# Covering a Helix and a Strand on YgiN

The target is quinol monooxygenase YgiN from Bacillales, and the patch of interest combines three elements. One is a helical stretch running from Q65 to K81, another is the loop residue I84, and the third is a strand from T85 to R89. The patch is greasy at L68, I77, I84 and M87, polar at T69 and Q74, and positively charged at K78 and K81.

The binder is a 76-residue minibinder that covers this patch with two of its helices. From helix 2, F38 and F42 lay against I84 and its neighbors, while D46 formed a salt bridge with K81. Helix 3 ran along the target's helix from E59 to L74.

Every structure and every verdict here was computed; nothing was measured at the bench. Substitutions were carried forward only when their variant was predicted to beat the baseline, the best design so far.

Target sequence: MSKYSLLGKFTVQEGKRDTLTDILLKAAESMMNLDECQIYLVNISEVELNTVYVYEVWRDEEAHQASLTLEATQTLIKRAKPIITGMERICTLKTVGGKGV

Starting design: GETFEEIYEKYLKKLKKEFAEIRKKYGGDKKKANAYRFAAMFRVADEAVDEMEKQGYSEKDQLLMMAFFFDFHLSQ

Structure prediction before any mutation:
């Protein structure tokens, strides 16, 4: 069965990328025991110095929507809100298969 | 007071109007439109959260309201 995948982009205050990365990695750790979330990757670019990309794979869209109520999501929002300067969903994808899924 | 859903719908209606204005003015420039939508979303979400605090909602509910507005923005 296909999965619900998304690539998101955060922009952050100058000098705060490491802080945002740490916040997002804690969210990723919280996903370790959540079967509905199969991939949660935090990515940085050597060219875009004030951005962090997050790639996620969820069982389906409803599972991702339900994640809004998770304590981990609430903690992420509380800690990231003061330092983010932009937020964008680059794309939403149907993952049809592959290594790691 | 108002329920969580009533507060969300009230401020969502306000945000949808602002998004419609942004689309009218900047619809040909995806990057600029997204920047204006982010700014509008943050401002409106903060207004909704301020209203929730005045009505005695918990921090958990305030963060959930913010999450709903973030999700709405990202779905545009």
């Amino acid at each position: 069965m296909s999965k619900y995948s998304l690539l998101g982009k955060f922009t952050v205050q100058e000098g705060k990328r490491d802080t945002l990365t740490d916040i997002l990695l804690k969210a990723a750790e919280s996903m370790m025991n959540l079967d509905e979330c199969q991939i949660y990757l935090v990515n940085i670019s050597e060219v875009e110095l004030n951005t962090v990309y997050v790639y996620e794979v969820w069982r389906d869209e409803e599972a991702h929507q339900a994640s809004l109520t998770l304590e981990a999501t609430q903690t992420l929002i509380k800690r990231a809100k003061p330092i983010i300067t932009g937020m964008e969903r680059i794309c939403t994808l149907k993952t049809v298969g592959g290594k790691g899924v | 007071g108002e329920t969580f859903e009533e507060i969300y719908e009230k401020y969502l209606k306000k945000l949808k109007k602002e998004f419609a204005e942004i689309r009218k003015k900047y619809g040909g420039d995806k990057k600029k439109a997204n920047a204006y939508r982010f700014a509008a979303m943050f401002r409106v979400a903060d207004e909704a959260v301020d209203e929730m605090e005045k009505q005695g909602y918990s921090e958990k509910d305030q963060l959930l309201m913010m999450a709903f507005f973030f999700d709405f923005h990202l779905s545009q």

## Helix 3 against the target's helix

The first variant combined F38W, K60T, L63I and L74A. F38 had packed against I84, T85, G86 and M87, L63 against Q74 and K78, and L74 against M87, E88 and R89; K60 only grazed Q74. Consider the four together: they were predicted to worsen binding by a wide margin, so the baseline stood. The model gave no trustworthy pose, which leaves the new contacts unreadable and the cause open.

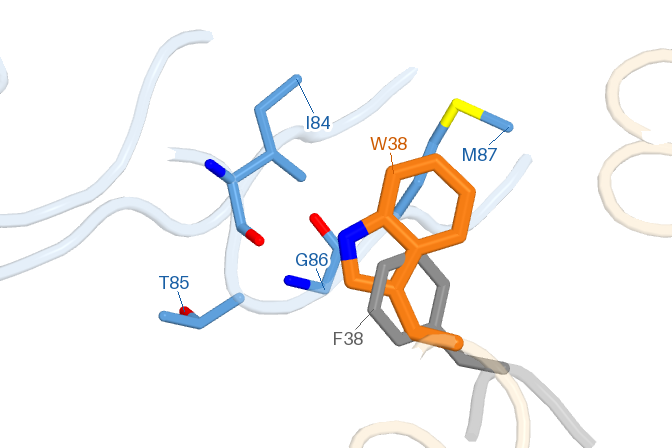
F38W on the binder, with the old side chain in gray, the new one in orange, and the target's I84, T85, G86 and M87 in blue. These views use one predicted model apiece and draw its polar contacts as dashes; the text follows the consensus of the predictions, so the two can differ.

Next came F68Y with F70M. F68 had sat on L68 of the target, and F70 had touched I77, I84 and M87. This variant was predicted to bind the target better, and it became the new baseline. Y68 stayed on L68, while M70 kept I77 and M87 but let go of I84. Elsewhere, the side chain of the binder's N34 gained an H-bond to the backbone of M87. Methionine's slim, flexible chain may have suited this greasy spot, though the two substitutions were not separated.

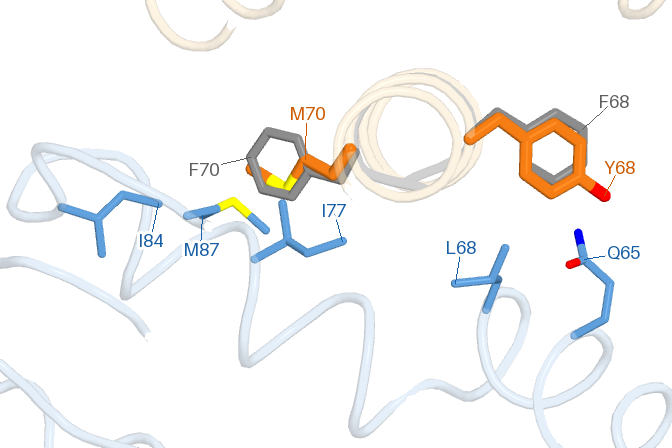
F70M and F68Y beside the target's Q65, L68, I77, I84 and M87.

L63R and L64K put two positive charges on helix 3, where L63 had packed on Q74 and K78, and L64 on T69. Predicted binding by this variant trailed that of the baseline by a large margin, and neither change was kept. The whole pose shifted. R63 now bonded to the backbone of T69 and lay on E71 and Q74, K64 hardly met T69, and E59 lost its salt bridge with K78. Extra positive charge near the target's lysines was probably unwelcome.

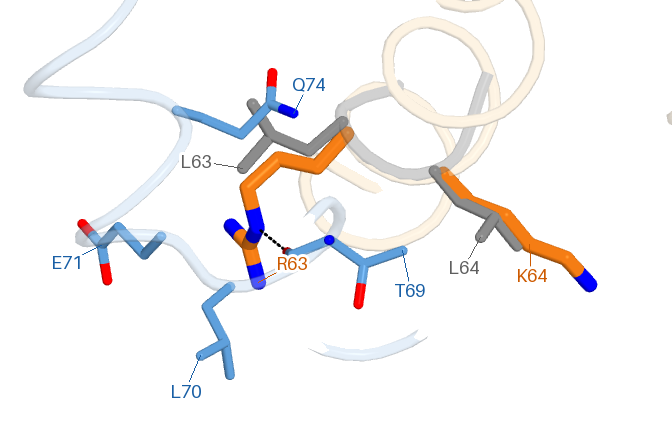
L63R and L64K near the target's T69, L70, E71 and Q74, with the old binder laid onto the new pose.

L64P and M70R changed the same helix. L64 had packed on T69, and M70 on I77 and M87. Consider this pair, which was predicted to worsen binding badly; the baseline was unchanged. No reliable pose emerged, so the contacts can't be read. Proline tends to break helices and arginine brings charge to a greasy site, so either may have done the damage.

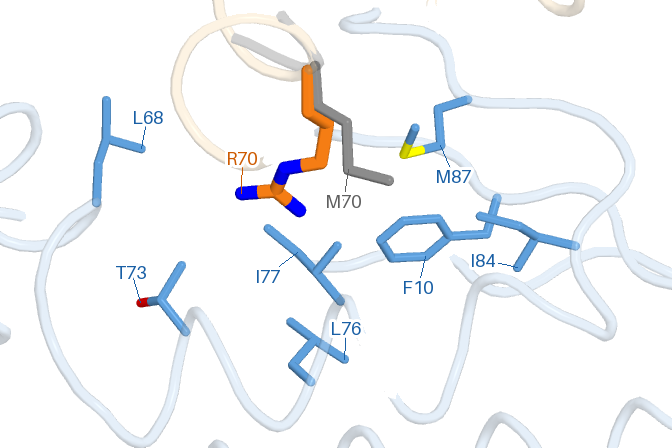
M70R on the binder, among the target's F10, L68, T73, L76, I77, I84 and M87.

## Both helices along the strand

N34D and D71S came together. N34 had held the backbone of M87 through its side chain, and D71 had packed on L68. The variant was predicted to bind the target far worse, and the baseline remained. D34 ended up close to E88, another negative charge, and S71 only brushed Q65 and L68. Repulsion between the two acids may have contributed.

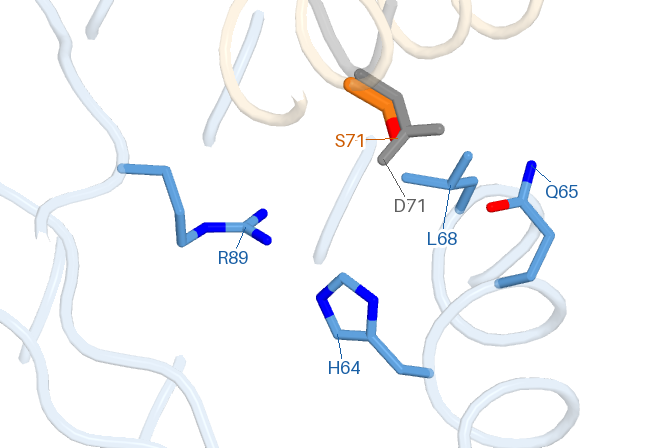
D71S on the binder, facing the target's H64, Q65, L68 and R89.

F38Y was then paired with K60E. F38 still covered I84, T85, G86 and M87, and K60 still grazed Q74. Predicted binding by this variant trailed that of the baseline, so both changes were dropped. Y38 gained an H-bond to the backbone of I84 and kept its packing on T85, G86 and M87, but no longer packed on I84. E60 touched Q74 as lightly as before. These contacts don't clearly explain the drop.

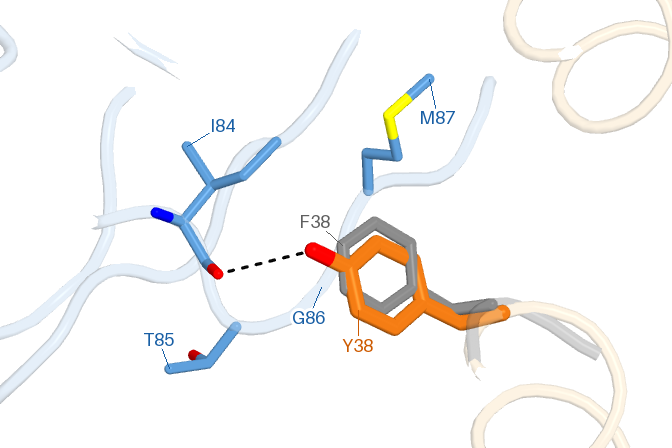
F38Y, tried with K60E, against the target's I84, T85, G86 and M87.

F38Y returned alongside A67M, a change to a small residue that had rested on L68. Consider this combination, which was predicted to worsen binding markedly; the baseline held. Y38 kept all four of F38's packing partners and added the I84 backbone bond. M67 reached L68, T73 and I77, yet N34 lost its bond to M87, F42 moved from I84 to M87, and M66 left I77. The bulkier residue at 67 may have pushed its neighbors out of place.

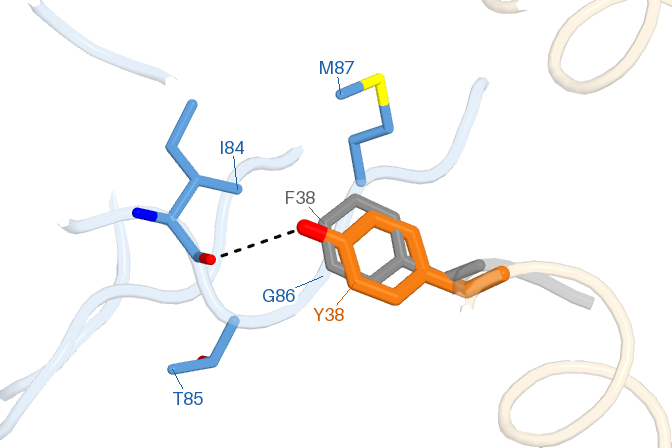
F38Y, tried with A67M, against the target's I84, T85, G86 and M87.

L63F, L64Q, D71N and L74Y altered four positions on helix 3. The old residues had packed, in that order, on Q74 and K78, on T69, on L68, and on M87, E88 and R89. The variant was predicted to bind the target much worse, and was not carried forward. Its pose could not be trusted, so there is no fair way to single out a culprit.

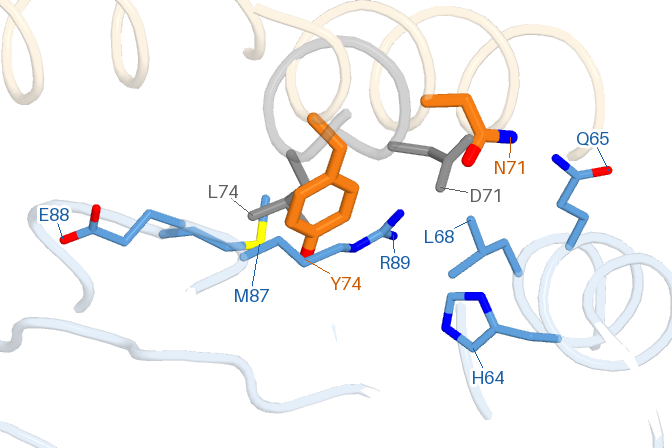
L74Y and D71N near the target's H64, Q65, L68, M87, E88 and R89.

N34T, K60Y, D71W and L74W followed. N34 had bonded to the M87 backbone, K60 had skimmed Q74, D71 had packed on L68, and L74 on M87, E88 and R89. Predicted binding by this variant fell far short of the baseline's, which stayed in place. T34 made no steady contact, but the others made plenty. Y60 bonded to the backbone of T69 and packed on Q74, W71 covered H64, Q65 and L68, and W74 spread over L6, G8, F10, M87 and R89. The backbone of S75 also bonded to R89. Two tryptophans may simply have been too bulky for a close fit.

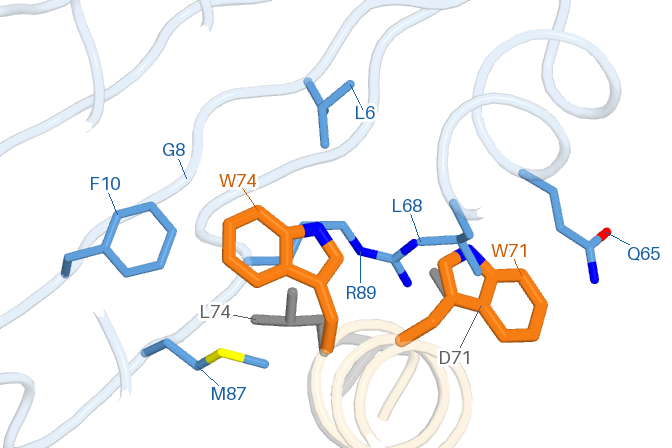
L74W and D71W near the target's L6, G8, F10, Q65, L68, M87 and R89.

## The lysine edge

D46N and V49M moved attention to K81. D46 had formed a salt bridge with that lysine, while V49 had no steady contact. Consider the pair, which was predicted to improve binding; it became the new baseline. N46 swapped the salt bridge for an H-bond to K81, and M49 now packed on the same residue. Methionine's longer side chain could plausibly reach the lysine where valine could not, but the pair was never split.

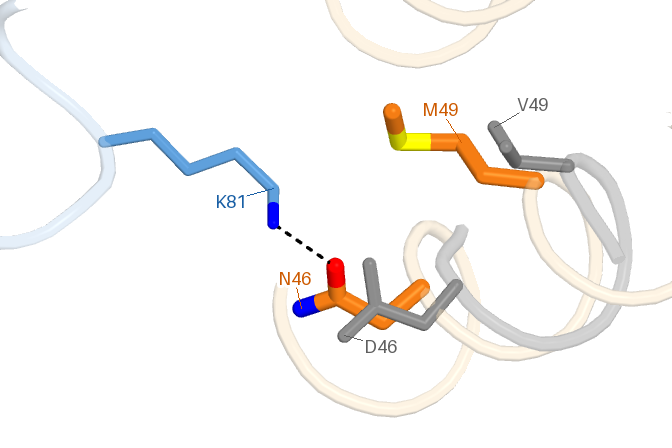
D46N and V49M on the binder, around the target's K81.

E9N, F42M, A45G and D50E came next. F42 had packed on K81 and I84, and the other three had no steady target contact. The variant was predicted to bind the target better, and all four changes entered the baseline. M42 kept K81 but gave up I84, and the other new residues still touched nothing steadily. The contacts don't explain the gain, and none of the four can claim it.

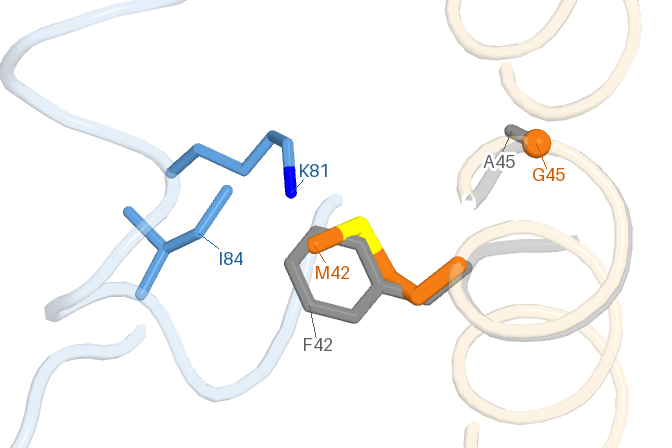
F42M and A45G near the target's K81 and I84.

N46Q, E59N, L64A and L74F were tried together. N46 had bonded to K81, E59 had packed on K78 and formed a salt bridge with it, L64 had sat on T69, and L74 on M87, E88 and R89. Predicted binding by this variant trailed that of the baseline by a long way, and the baseline was kept. Q46 still bonded to K81, and F74 added F10 to its old partners. N59, however, had no steady contact, and A64 made only faint ones. Losing the charge pairing with K78 is a likely contributor.

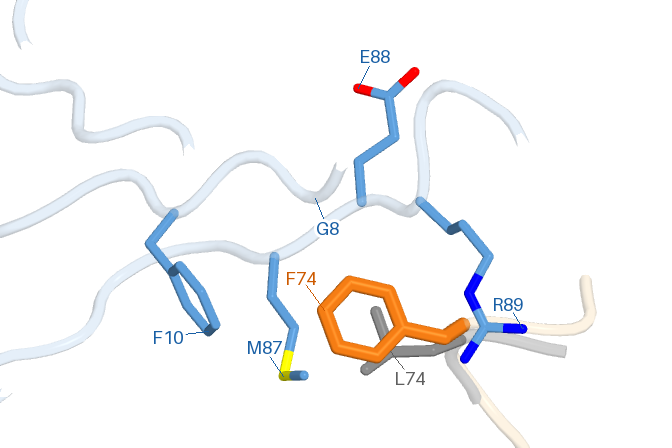
L74F, tried with N46Q, E59N and L64A, near the target's G8, F10, M87, E88 and R89.

## Back along both helices

L63F and L64F enlarged neighboring leucines, which had packed on Q74 and K78 and on T69. Consider this double change, which was predicted to worsen binding; it was set aside. F63 gained I77, and F64 gained L70 and Q74. More contact did not bring a better prediction, perhaps because the rings were too large to fit comfortably.

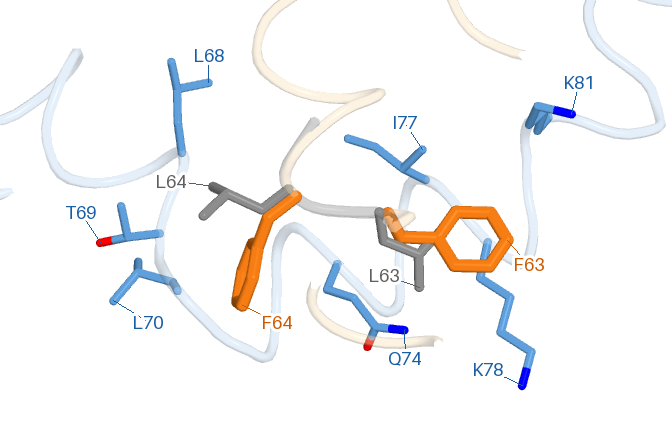
L63F and L64F among the target's L68, T69, L70, Q74, I77, K78 and K81.

N34R was joined by L74F. In the current baseline N34 only skimmed M87 and E88, while L74 packed on M87, E88 and R89. The variant was predicted to bind the target worse, so the baseline stayed. R34 formed a salt bridge with E88, F74 added F10, M41 packed on M87, and the backbone of L64 bonded to Q74. Nothing in these contacts accounts for the decline.

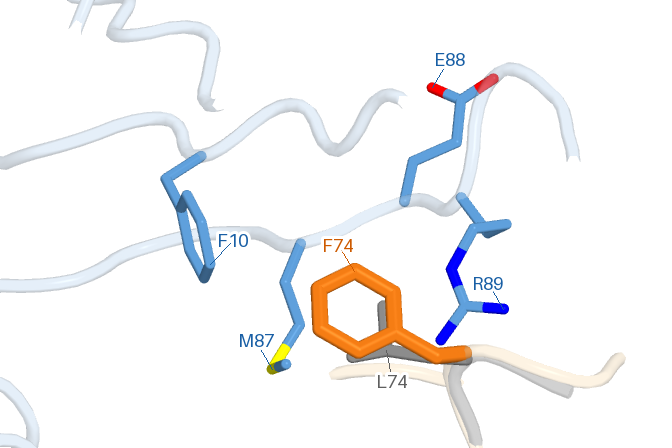
L74F, tried with N34R, near the target's F10, M87, E88 and R89.

F38H and Y68G changed one residue on each helix. F38 had packed on I84, T85, G86 and M87, and Y68 on L68. Predicted binding by this variant dropped far below the baseline's, and neither substitution was kept. H38 lost I84, G68 lost its steady contact, and M41 picked up M87. Glycine has no side chain with which to cover L68, which may be part of the reason.

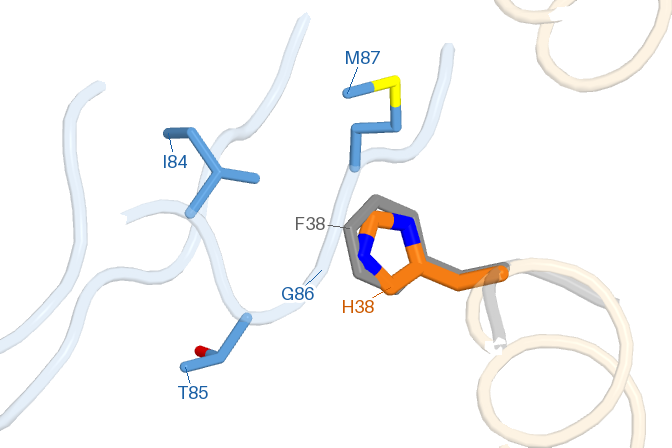
F38H on the binder, against the target's I84, T85, G86 and M87.

M41F and M70F put aromatic rings on both helices. M41 had barely met M87, and M70 had packed on I77 and M87. Consider the two together: they were predicted to worsen binding, and the methionines stayed. F41 now packed on M87, F70 regained I84, and M42 also reached I84. The added contacts don't explain the result, though crowding is possible.

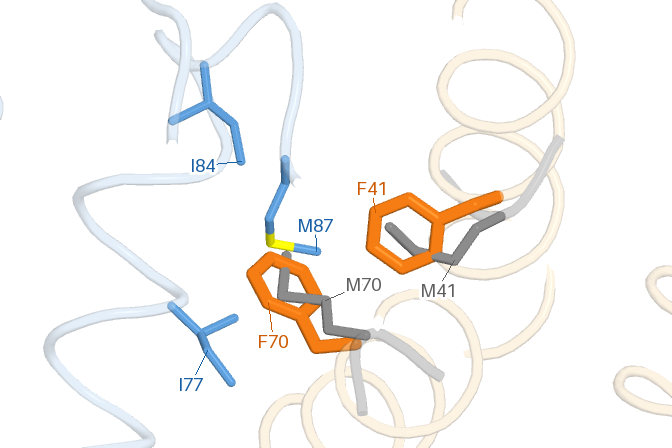
M70F and M41F around the target's I77, I84 and M87.

F38Y appeared again with N46Q, K60R and L64A. F38 had its usual four partners, N46 bonded to K81, K60 grazed Q74, and L64 packed on T69. This variant was predicted to bind the target worse, leaving the baseline as it was. Y38 kept its packing and bonded to the I84 backbone, Q46 held K81, and R60 formed a salt bridge with E71 and packed on Q74. A64 barely touched Q74, while Y68 picked up T69. Alanine's small size may have left T69 less well covered by position 64.

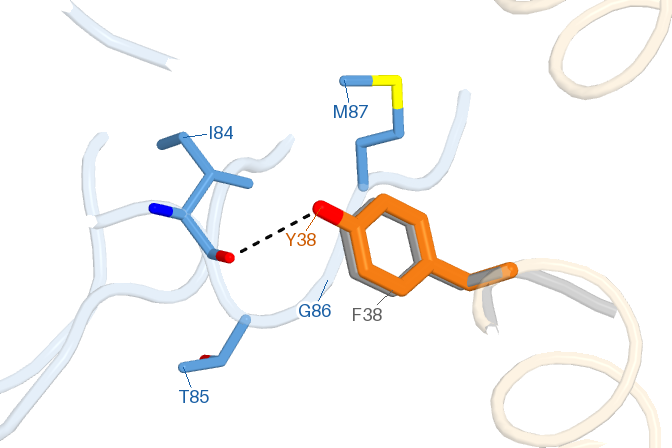
F38Y, tried with N46Q, K60R and L64A, against the target's I84, T85, G86 and M87.

F38I and M70E altered two greasy positions, F38 over I84 to M87 and M70 over I77 and M87. Predicted binding by this variant trailed that of the baseline by a wide margin, so the baseline was retained. The model again offered no dependable pose. A negative charge at position 70, where the target is greasy, is a reasonable suspect.

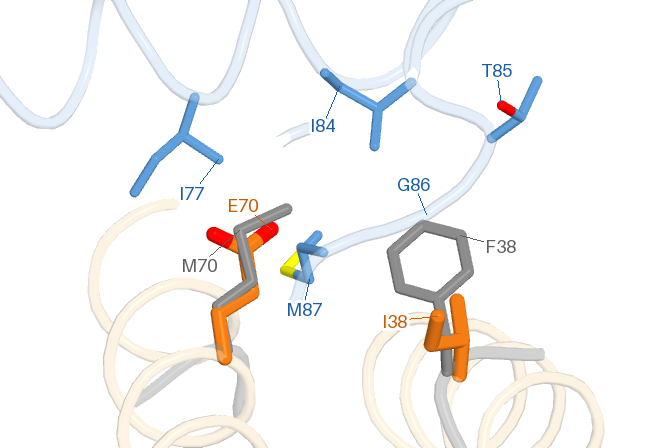
F38I and M70E near the target's I77, I84, T85, G86 and M87.

## The finished interface

The best design overall was the one that gained E9N, F42M, A45G and D50E, on top of F68Y, F70M, D46N and V49M. It was predicted to bind far better than the starting design.

Final design: GETFEEIYNKYLKKLKKEFAEIRKKYGGDKKKANAYRFAAMMRVGNEAMEEMEKQGYSEKDQLLMMAYFMDFHLSQ

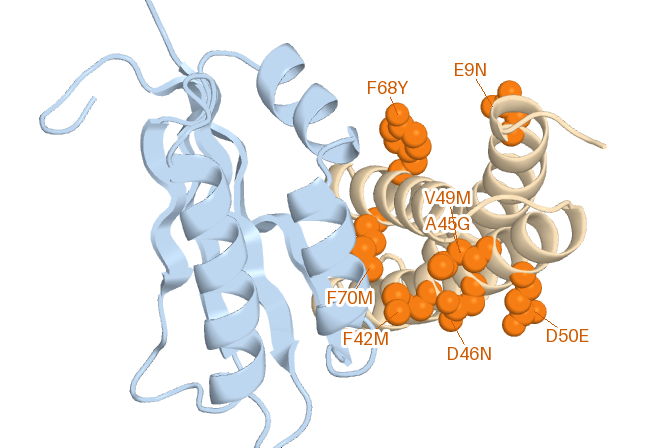
The whole complex, with the target in pale blue, the binder in pale orange, and side chains that differ from the start as orange spheres.

## What this target wants from a binder

The predictions favor a greasy core. Over I84 to M87 they favor phenylalanine at position 38: W, Y, H and I all trailed, though always in company. Over I77 and M87, methionine at 70 looks preferable to phenylalanine, again without a clean test. Charge there is best avoided, since both variants carrying it fared very badly.

Along the target's helix, leucines at 63 and 64 remained the favored choice, and variants with larger, charged or proline replacements all trailed. L74 likewise outlasted A, F, Y and W. Tyrosine at 68 and a small alanine at 67 suit the area around L68, as does D71, which outlasted S, N and W.

At the lysine edge, an acid at 59 pairs well with K78. Around K81, the favored set is N46 with M42 and M49, a polar group beside flexible greasy chains. Near E88, a negative charge at 34 looks risky, but a positive one did not help either.

Most of these lessons come from combined changes, so they are leanings rather than rules. The broadest one is that extra contacts, even new salt bridges, often came with a poorer prediction. Fit seems to matter more than reach.